Substitutions in an antibody Fv directed at a Bacillales ligase

The surface covered by this antibody Fv combines strands, helical segments and loops, with hydrophobic side chains lying among charged ones. It belongs to UDP-N-acetylmuramoylalanine--D-glutamate ligase from Bacillales, of which the sequence below may be one domain. Nothing has been measured in the laboratory: every structure and outcome is a computed prediction.

Target sequence: MRPIIELCVNNVHQGTDQLMKRLAALPEVDVIEYGCLGNCGECFLFPYAYVNGEIVAAETAEQLYDVIMEQVREIQAWEQPDAD

Starting Fv: VH: DVQLQESGPSLVKPSQTLSLTCSVTGDSVSRGAWSWIRKFPGNRLEYMGFVRHDGDTEYNPSLKSRISITRDTSKNQYYLDLNSVTTEDTATYYCANYNLDYWGQGTLVTVSA VL: DIVLTQSPATLSVTPGNSVSLSCRASQSVGIYLHWYQQKSHESPRLLIKYADIRASGIPSRFSGSGSGTDFTLSINSVETEDFGMYFCQQSLSWPSTFGGGTKLEIK

A model of the two together, with the target as the first chain:
Amino acid sequence: MRPIIELCVNNVHQGTDQLMKRLAALPEVDVIEYGCLGNCGECFLFPYAYVNGEIVAAETAEQLYDVIMEQVREIQAWEQPDAD
Amino acid sequence: DVQLQESGPSLVKPSQTLSLTCSVTGDSVSRGAWSWIRKFPGNRLEYMGFVRHDGDTEYNPSLKSRISITRDTSKNQYYLDLNSVTTEDTATYYCANYNLDYWGQGTLVTVSA
Amino acid sequence: DIVLTQSPATLSVTPGNSVSLSCRASQSVGIYLHWYQQKSHESPRLLIKYADIRASGIPSRFSGSGSGTDFTLSINSVETEDFGMYFCQQSLSWPSTFGGGTKLEIK
């Protein structure tokens, strides 16, 4: 199964809209971005996302992309170990 | 090859509850988020609401407390209940994933006395 | 709610010609604008996501552009299977909303 990356539009002021577009173009992940629901509480001070339900964050959206893709590679390695 | 399919009655009387089932294959309703969309006569589409993998729901305020979306992970199904229907609820109802890249075939529900 | 206004309501075109369909939002939706095709007796089909990304399996003659409030779906060299309804949808603000549609028909 492809990892699911979850984002919130309340984080776009941190550059996560461009991050989301990079991820949405990748065939190896599914991206869900929830619209403004009115209940996000305080806008986060850092860019963040969830990778299969686990929160990840970084100082910049560019760094967050790298953190997300590290998690994706780890998930894929655990789910598809080389048995060949 | 995710597939969604709606099932339920095609005719409902005013004041009754419209109840629909979406059966999902090729993915799990315990992942992501799952939606109900309806299309009125005249080509107006409405995003009714969704249920997330953790059971949390969000509903269109236009439907207020009339709508309920639930799921049964053991059957890989999720459900729409729309209470107190009127003839203005006559529409084609679609289940779809949150991103709307997989849709069911749609089911026409007519609300009539 | 964010209102999406699609124009024209109906667009008649001879196959082989190119067309552009417009979607205008009542307030900025950033890049959170998506396009769908719906033919008679079929479910909607996602064409373009996030303003300009083609969905999987969508022919390259379909393209999207725009950001903020003004968005365009372009179809280069319309084919006979392209006739039907086209809807835009915004996902920035809940509830997510749809445009009223543009009917693409044979001239």

Numbering is sequential along each chain. Heavy-chain residues are marked HC and light-chain residues LC; unmarked residues are the target's. Initially, the HC lies mainly on the strands, around Ile4, Ile32 and Tyr34, and the LC on the helical residues Asp17, Met20, Lys21 and Ala24. Each mutant is compared with the parent sequence, the best design so far, and its substitutions are carried forward only where stated.

1. The HC Arg31Lys/LC Asp52Gly/LC Ser91Leu mutant is predicted to be far less able to bind the target. In the parent, HC Arg31 packs on Met1 and Ile4, hydrogen-bonds to the Arg2 backbone and pairs with Asp30, while LC Asp52 pairs with Lys21. Glycine cannot keep that salt bridge, and leucine may crowd the space by Val9 and Gly35, but no reliable pose emerges to separate these possibilities.

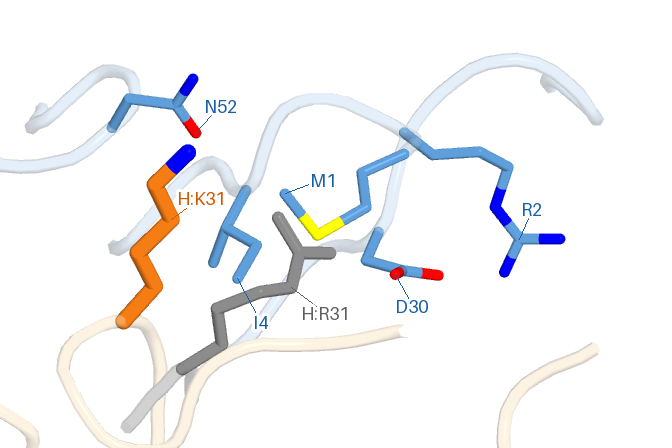
HC Arg31Lys near target Met1, Arg2, Ile4 and Asp30, with the old side chain gray, the new one orange and target residues blue. Each close-up shows one of several predicted models, with close polar atoms joined by dashes; the description keeps to bonds found in a majority of the models.

2. Computed against the parent sequence, HC Phe50Met/LC Ile31Tyr/LC Asp52Tyr is strongly negative for binding. It removes an aromatic ring from target Tyr34 and the acidic partner of Lys21, and enlarges the residue lying on Asp17, Met20 and Lys21. The tyrosines may crowd the helix, although the model cannot place this mutant with confidence.

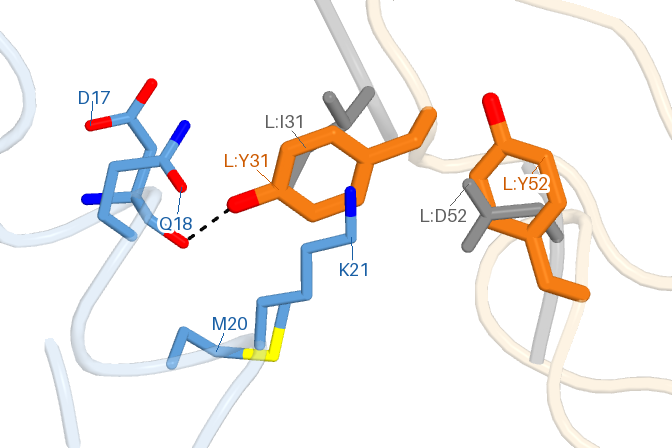
LC Ile31Tyr and LC Asp52Tyr beside target Asp17, Met20 and Lys21.

3. HC Gly32Glu/LC Ile31Leu/LC Ser93Arg is predicted to weaken binding. HC Glu32 gains packing on Ile4 and Ile32, but brings a carboxylate to hydrophobic residues, which may be costly. LC Leu31 retains Lys21 while losing Asp17 and Met20, and LC Arg93 finds no lasting partner.

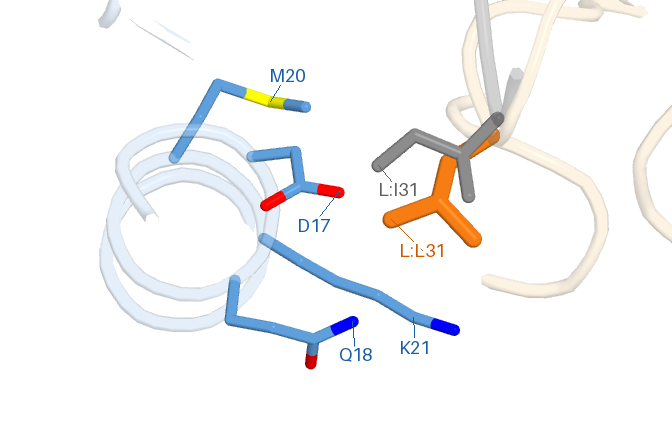
LC Ile31Leu beside target Asp17, Met20 and Lys21.

4. The binder bearing LC Tyr32Lys is expected to stick to the target far worse than the parent. This CDR-L1 tyrosine packs against Val9, Val12, Asp17, Met20 and Glu33 and hydrogen-bonds to Glu33. Lysine yields no dependable pose despite the nearby acids, suggesting that a slender chain tipped with an amine cannot replace the broad ring.

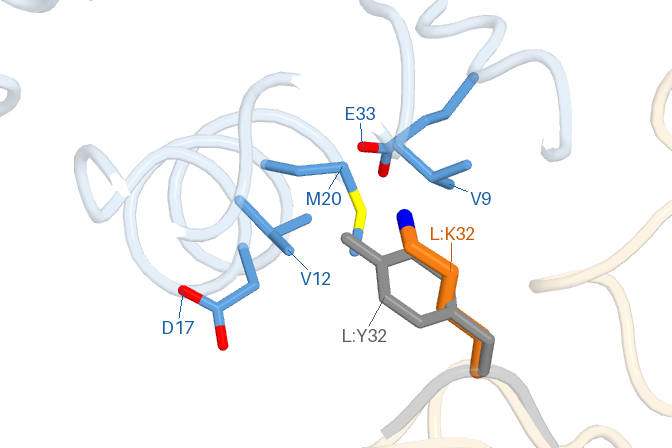
LC Tyr32Lys laid onto the parent's pose, among target Val9, Val12, Asp17, Met20 and Glu33.

5. HC Glu58Asn/LC Ile53Pro/LC Leu92Lys yields a binder predicted to grip less firmly. HC Asn58 still touches Leu37, and LC Lys92 preserves the packing on Val9 and the backbone hydrogen bond to Cys36. LC Pro53, however, loses Lys21. Contacts with Asp17, Met20 and the Glu33 backbone also lapse elsewhere, suggesting a wider loosening.

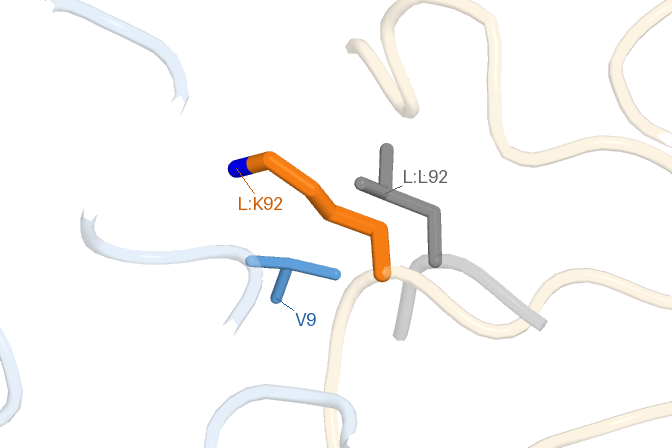
LC Leu92Lys next to target Val9.

6. The LC Lys49Trp/LC Ile53Trp/LC Leu92Asp mutant is thought to be less able to bind. LC Trp53 covers Ala24 as well as Lys21, but the framework residue LC Trp49 gives up the hydrogen bond to the Ala24 backbone. LC Asp92 keeps its backbone bond to Cys36 and loses Val9. The same secondary contacts lapse as in mutant 5, and the added aromatic surface apparently does not compensate.

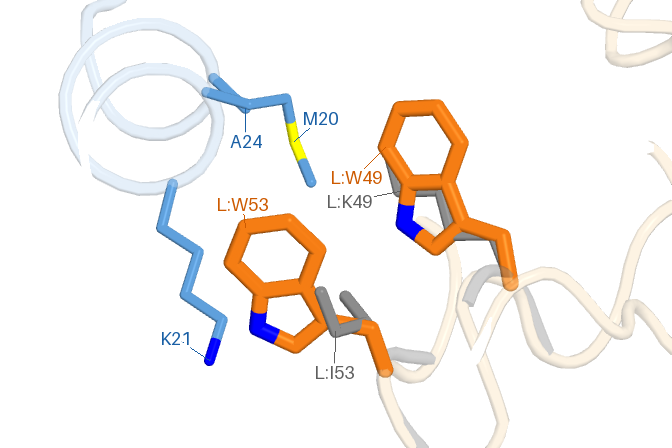
LC Ile53Trp and LC Lys49Trp near target Met20, Lys21 and Ala24, with the parent laid onto the new pose.

7. Computed against the parent, HC Gly32Ala is essentially flat for binding. Like glycine, alanine only grazes Ile4 and Ile32, so a methyl group seems to fit without adding much. LC Ile31 and LC Tyr32 lose their packing on Met20 at no evident cost.

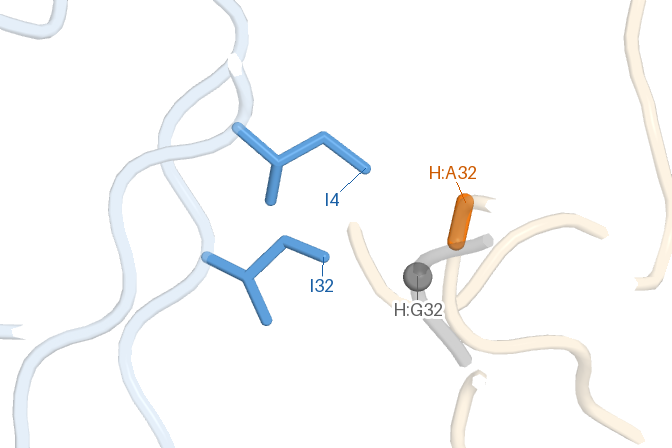
HC Gly32Ala near target Ile4 and Ile32.

8. HC Arg52Tyr/HC Tyr98Phe/LC Ile31Val leaves predicted binding about unchanged. HC Tyr52 trades packing on Tyr34 for a hydrogen bond to Glu6 and contact with Leu37, while HC Glu58 now engages Tyr34. HC Phe98 holds only Ile32, and LC Val31 only Lys21. Gains and losses plausibly cancel.

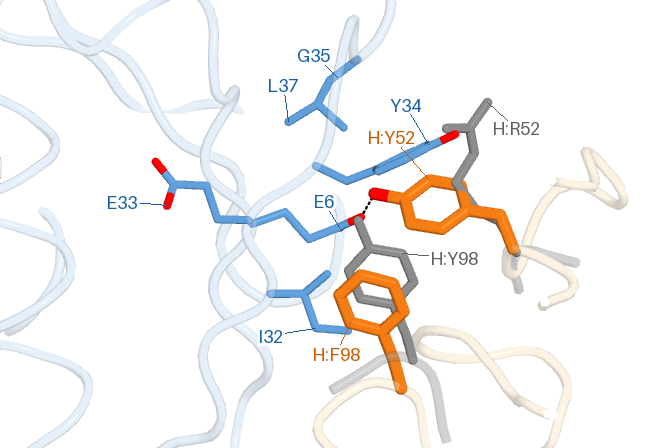
HC Tyr98Phe and HC Arg52Tyr around target Glu6, Ile32, Tyr34 and Leu37.

9. The binder bearing HC Phe50Leu/LC Tyr32Asn/LC Tyr50Ser is predicted to stick far worse than the parent. Smaller side chains replace the rings on Tyr34, on the patch from Val9 to Glu33, and on Met20 and Ala24. Lost packing is a likely cause, though no trustworthy pose shows which loss matters most.

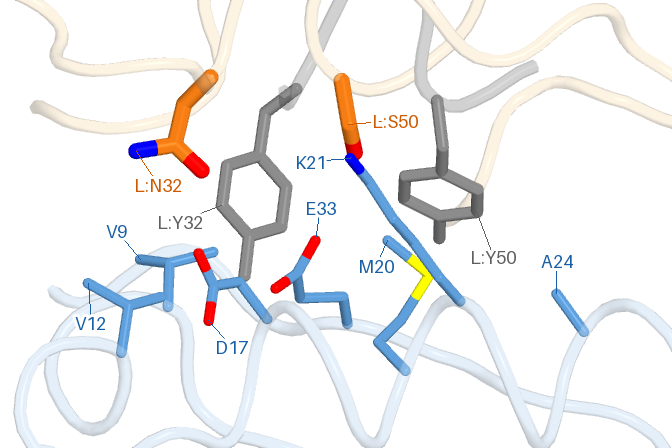
LC Tyr32Asn and LC Tyr50Ser facing target Val9, Asp17, Met20, Ala24 and Glu33.

10. HC Tyr98Phe alone yields a binder expected to grip about as firmly as the parent. The CDR-H3 ring still packs on Ile32 and Tyr34 and now on Glu33, but no longer hydrogen-bonds to the Glu33 and Gly35 backbone. The hydroxyl therefore appears dispensable.

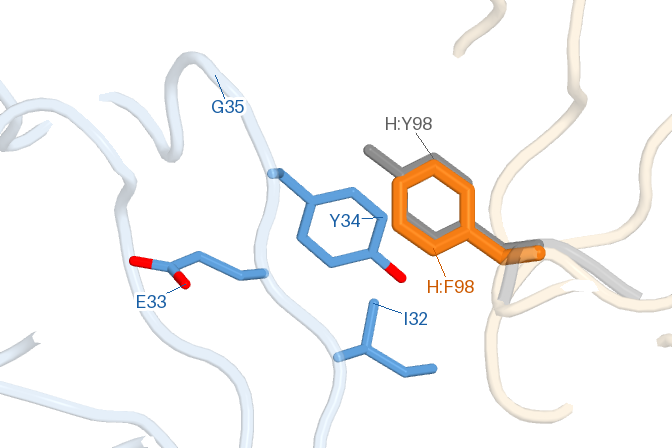
HC Tyr98Phe against target Ile32, Glu33, Tyr34 and Gly35.

11. The HC Arg31Thr/HC Phe50Ile/LC Tyr50Phe mutant is thought to be much less able to bind. Threonine cannot reproduce the arginine's salt bridge to Asp30, isoleucine offers Tyr34 no ring, and phenylalanine removes a hydroxyl beside Met20 and Ala24. The pose is too uncertain to apportion the effect.

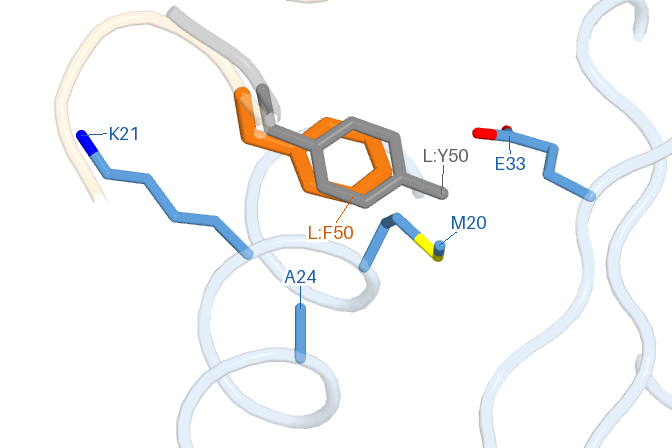
LC Tyr50Phe near target Met20, Lys21, Ala24 and Glu33.

12. Computed against the parent, HC His53Tyr is roughly neutral for binding. The CDR-H2 histidine hydrogen-bonds to Glu6, whereas tyrosine merely brushes Glu6 and Tyr34. That bond seems to contribute little.

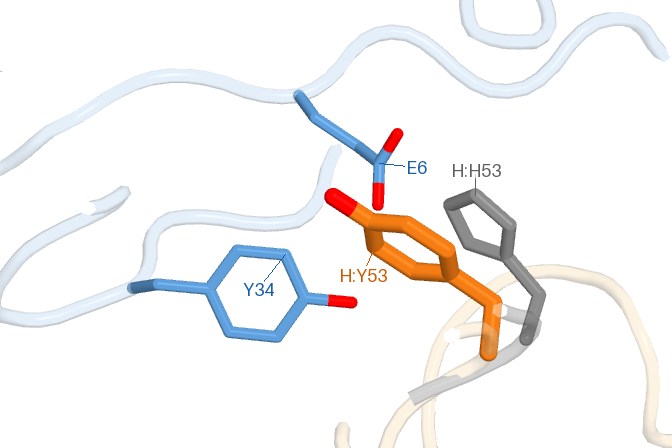
HC His53Tyr beside target Glu6 and Tyr34.

13. LC Ile31Thr/LC Tyr50Phe/LC Ile53Val is predicted to weaken binding. All the substitutions trim side chains lying on the helical stretch from Asp17 to Ala24. Modest losses there may add up, but the model settles on no convincing pose to confirm this.

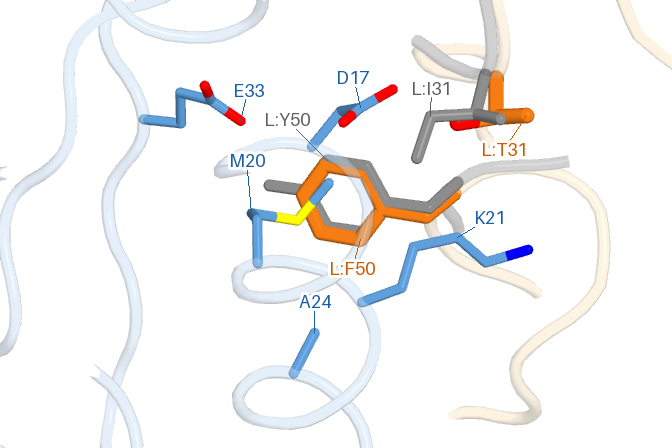
LC Tyr50Phe and LC Ile31Thr facing target Asp17, Met20, Lys21, Ala24 and Glu33.

14. The binder bearing LC Tyr32Arg is predicted to stick better than the parent, and becomes the new parent sequence. Arginine gives up Val12 and Met20 but still packs on Val9 and Glu33, and forms salt bridges with both Asp17 and Glu33. LC Tyr50 gains hydrogen bonds to Glu33 and Lys21. Since lysine fares badly here, charge alone cannot be the explanation; the flat guanidinium group probably spans the acids while retaining some of the ring's packing.

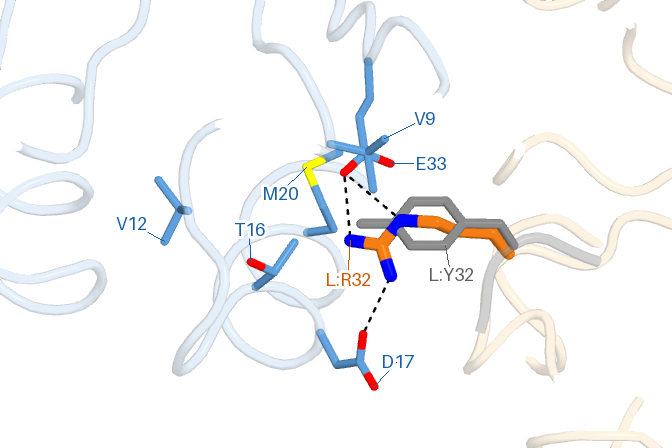
LC Tyr32Arg among target Val9, Val12, Asp17, Met20 and Glu33.

15. HC Asp101Glu yields a binder expected to grip about as firmly as its new parent. Neither acid makes sustained contact with the target, which is consistent with this result. The hydrogen bond between LC Tyr50 and Lys21 disappears without apparent penalty.

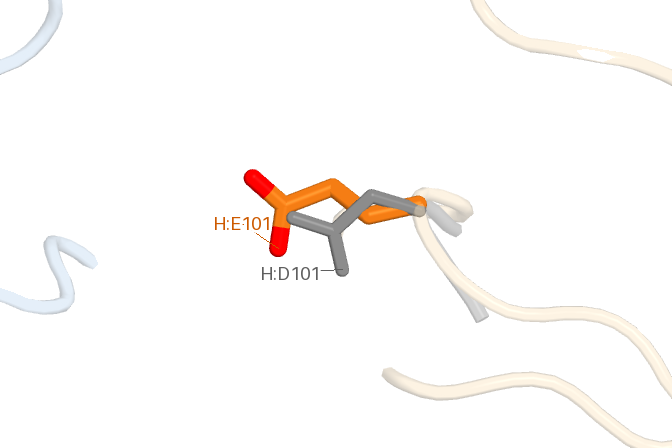
HC Asp101Glu, with no target residue close enough to be drawn.

16. The HC Gly32Phe/LC Arg32Ile/LC Tyr50Lys mutant is thought to be far less able to bind. Isoleucine cannot pair with Asp17 or Glu33, lysine takes the ring off Met20 and Ala24, and phenylalanine may be too bulky beside Ile4 and Ile32. Without a credible pose, any of these could be responsible.

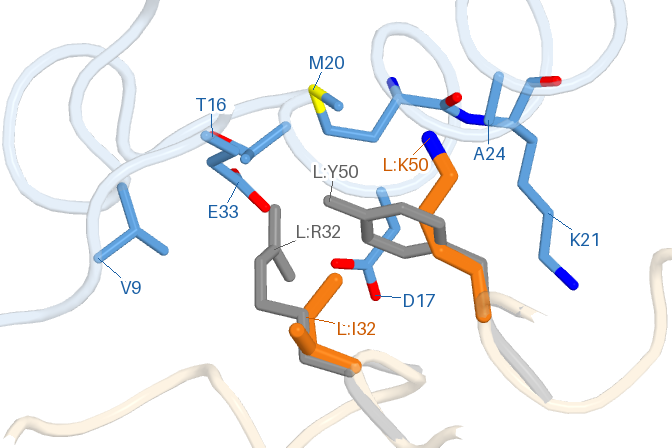
LC Arg32Ile and LC Tyr50Lys laid onto the parent's pose, near target Asp17, Met20, Ala24 and Glu33.

17. Computed against the parent, LC Trp94Val is approximately flat for binding. Valine loses the packing on Leu37 and the backbone bond to Cys36, suggesting that this CDR-L3 edge is peripheral. The salt bridge from HC Arg31 to Asp30 also lapses, while LC Ile31 regains Met20.

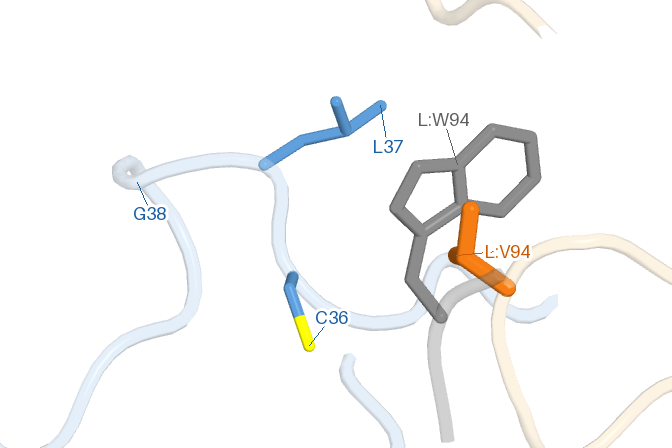
LC Trp94Val near target Cys36, Leu37 and Gly38.

18. HC Gly32Leu/HC Tyr98Lys/LC Gly30Ser is predicted to strengthen binding, and all three substitutions are kept. HC Leu32 packs on Ile4 and Asp30, filling space that glycine left open. HC Lys98 preserves the packing on Ile32 and Tyr34 and adds a hydrogen bond to the Glu33 backbone, absent in its parent. LC Ser30 only skims Asp17, and the CDR-L3 backbone bonds to Cys36 are lost. A closer fit to the strands may explain the gain, but no substitution is tested alone.

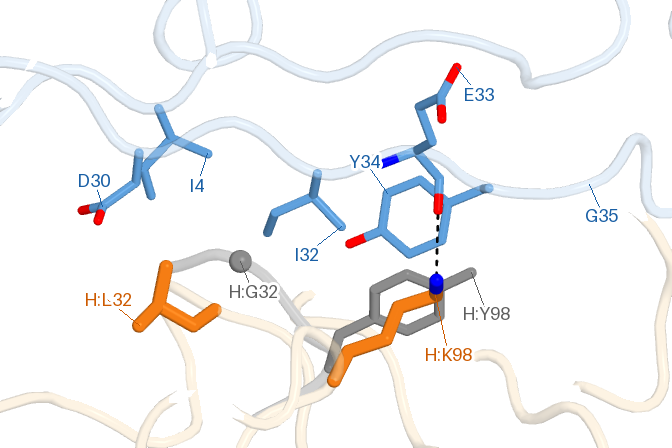
HC Tyr98Lys and HC Gly32Leu against target Ile4, Asp30, Ile32, Glu33 and Tyr34.

The best design overall is mutant 18, carrying HC Gly32Leu/HC Tyr98Lys/LC Gly30Ser/LC Tyr32Arg. It is predicted to bind far better than the starting Fv, although confidence in its interface is only moderate.

Final Fv: VH: DVQLQESGPSLVKPSQTLSLTCSVTGDSVSRLAWSWIRKFPGNRLEYMGFVRHDGDTEYNPSLKSRISITRDTSKNQYYLDLNSVTTEDTATYYCANKNLDYWGQGTLVTVSA VL: DIVLTQSPATLSVTPGNSVSLSCRASQSVSIRLHWYQQKSHESPRLLIKYADIRASGIPSRFSGSGSGTDFTLSINSVETEDFGMYFCQQSLSWPSTFGGGTKLEIK

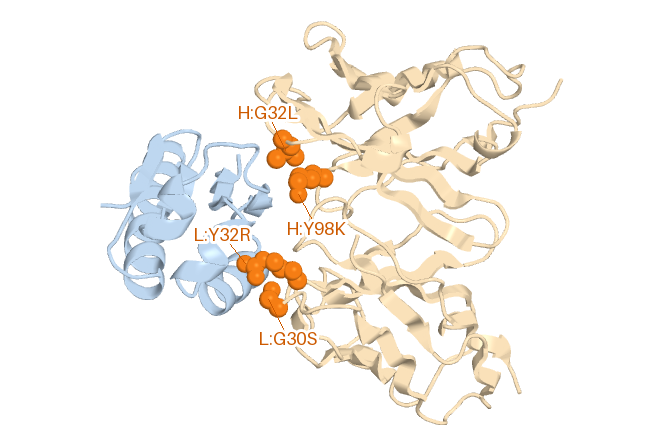
The final complex, with the target pale blue, the binder pale orange and side chains differing from the start as orange spheres.

The predictions favor, most clearly, arginine at LC 32, bridging target Asp17 and Glu33. On the neighboring helix they favor LC Tyr50 over Met20 and Ala24, with LC Ile31, LC Ile53 and the acidic LC Asp52 around Lys21. On the strands they favor HC Arg31 by Asp30, an aromatic HC Phe50 on Tyr34, and the combination of an aliphatic HC Leu32 on Ile4 with HC Lys98, which packs on Ile32 and Tyr34 while bonding to the backbone. Apart from LC 32, these preferences rest on mutants with several substitutions and are correspondingly tentative.

HC 53, HC 101 and LC 94 tolerate the replacements tried. The predictions argue against lysine at LC 32 and, less directly, against shorter side chains there, glutamate or phenylalanine at HC 32, the loss of the rings at HC 50 and LC 50, and trimming several helix contacts at once.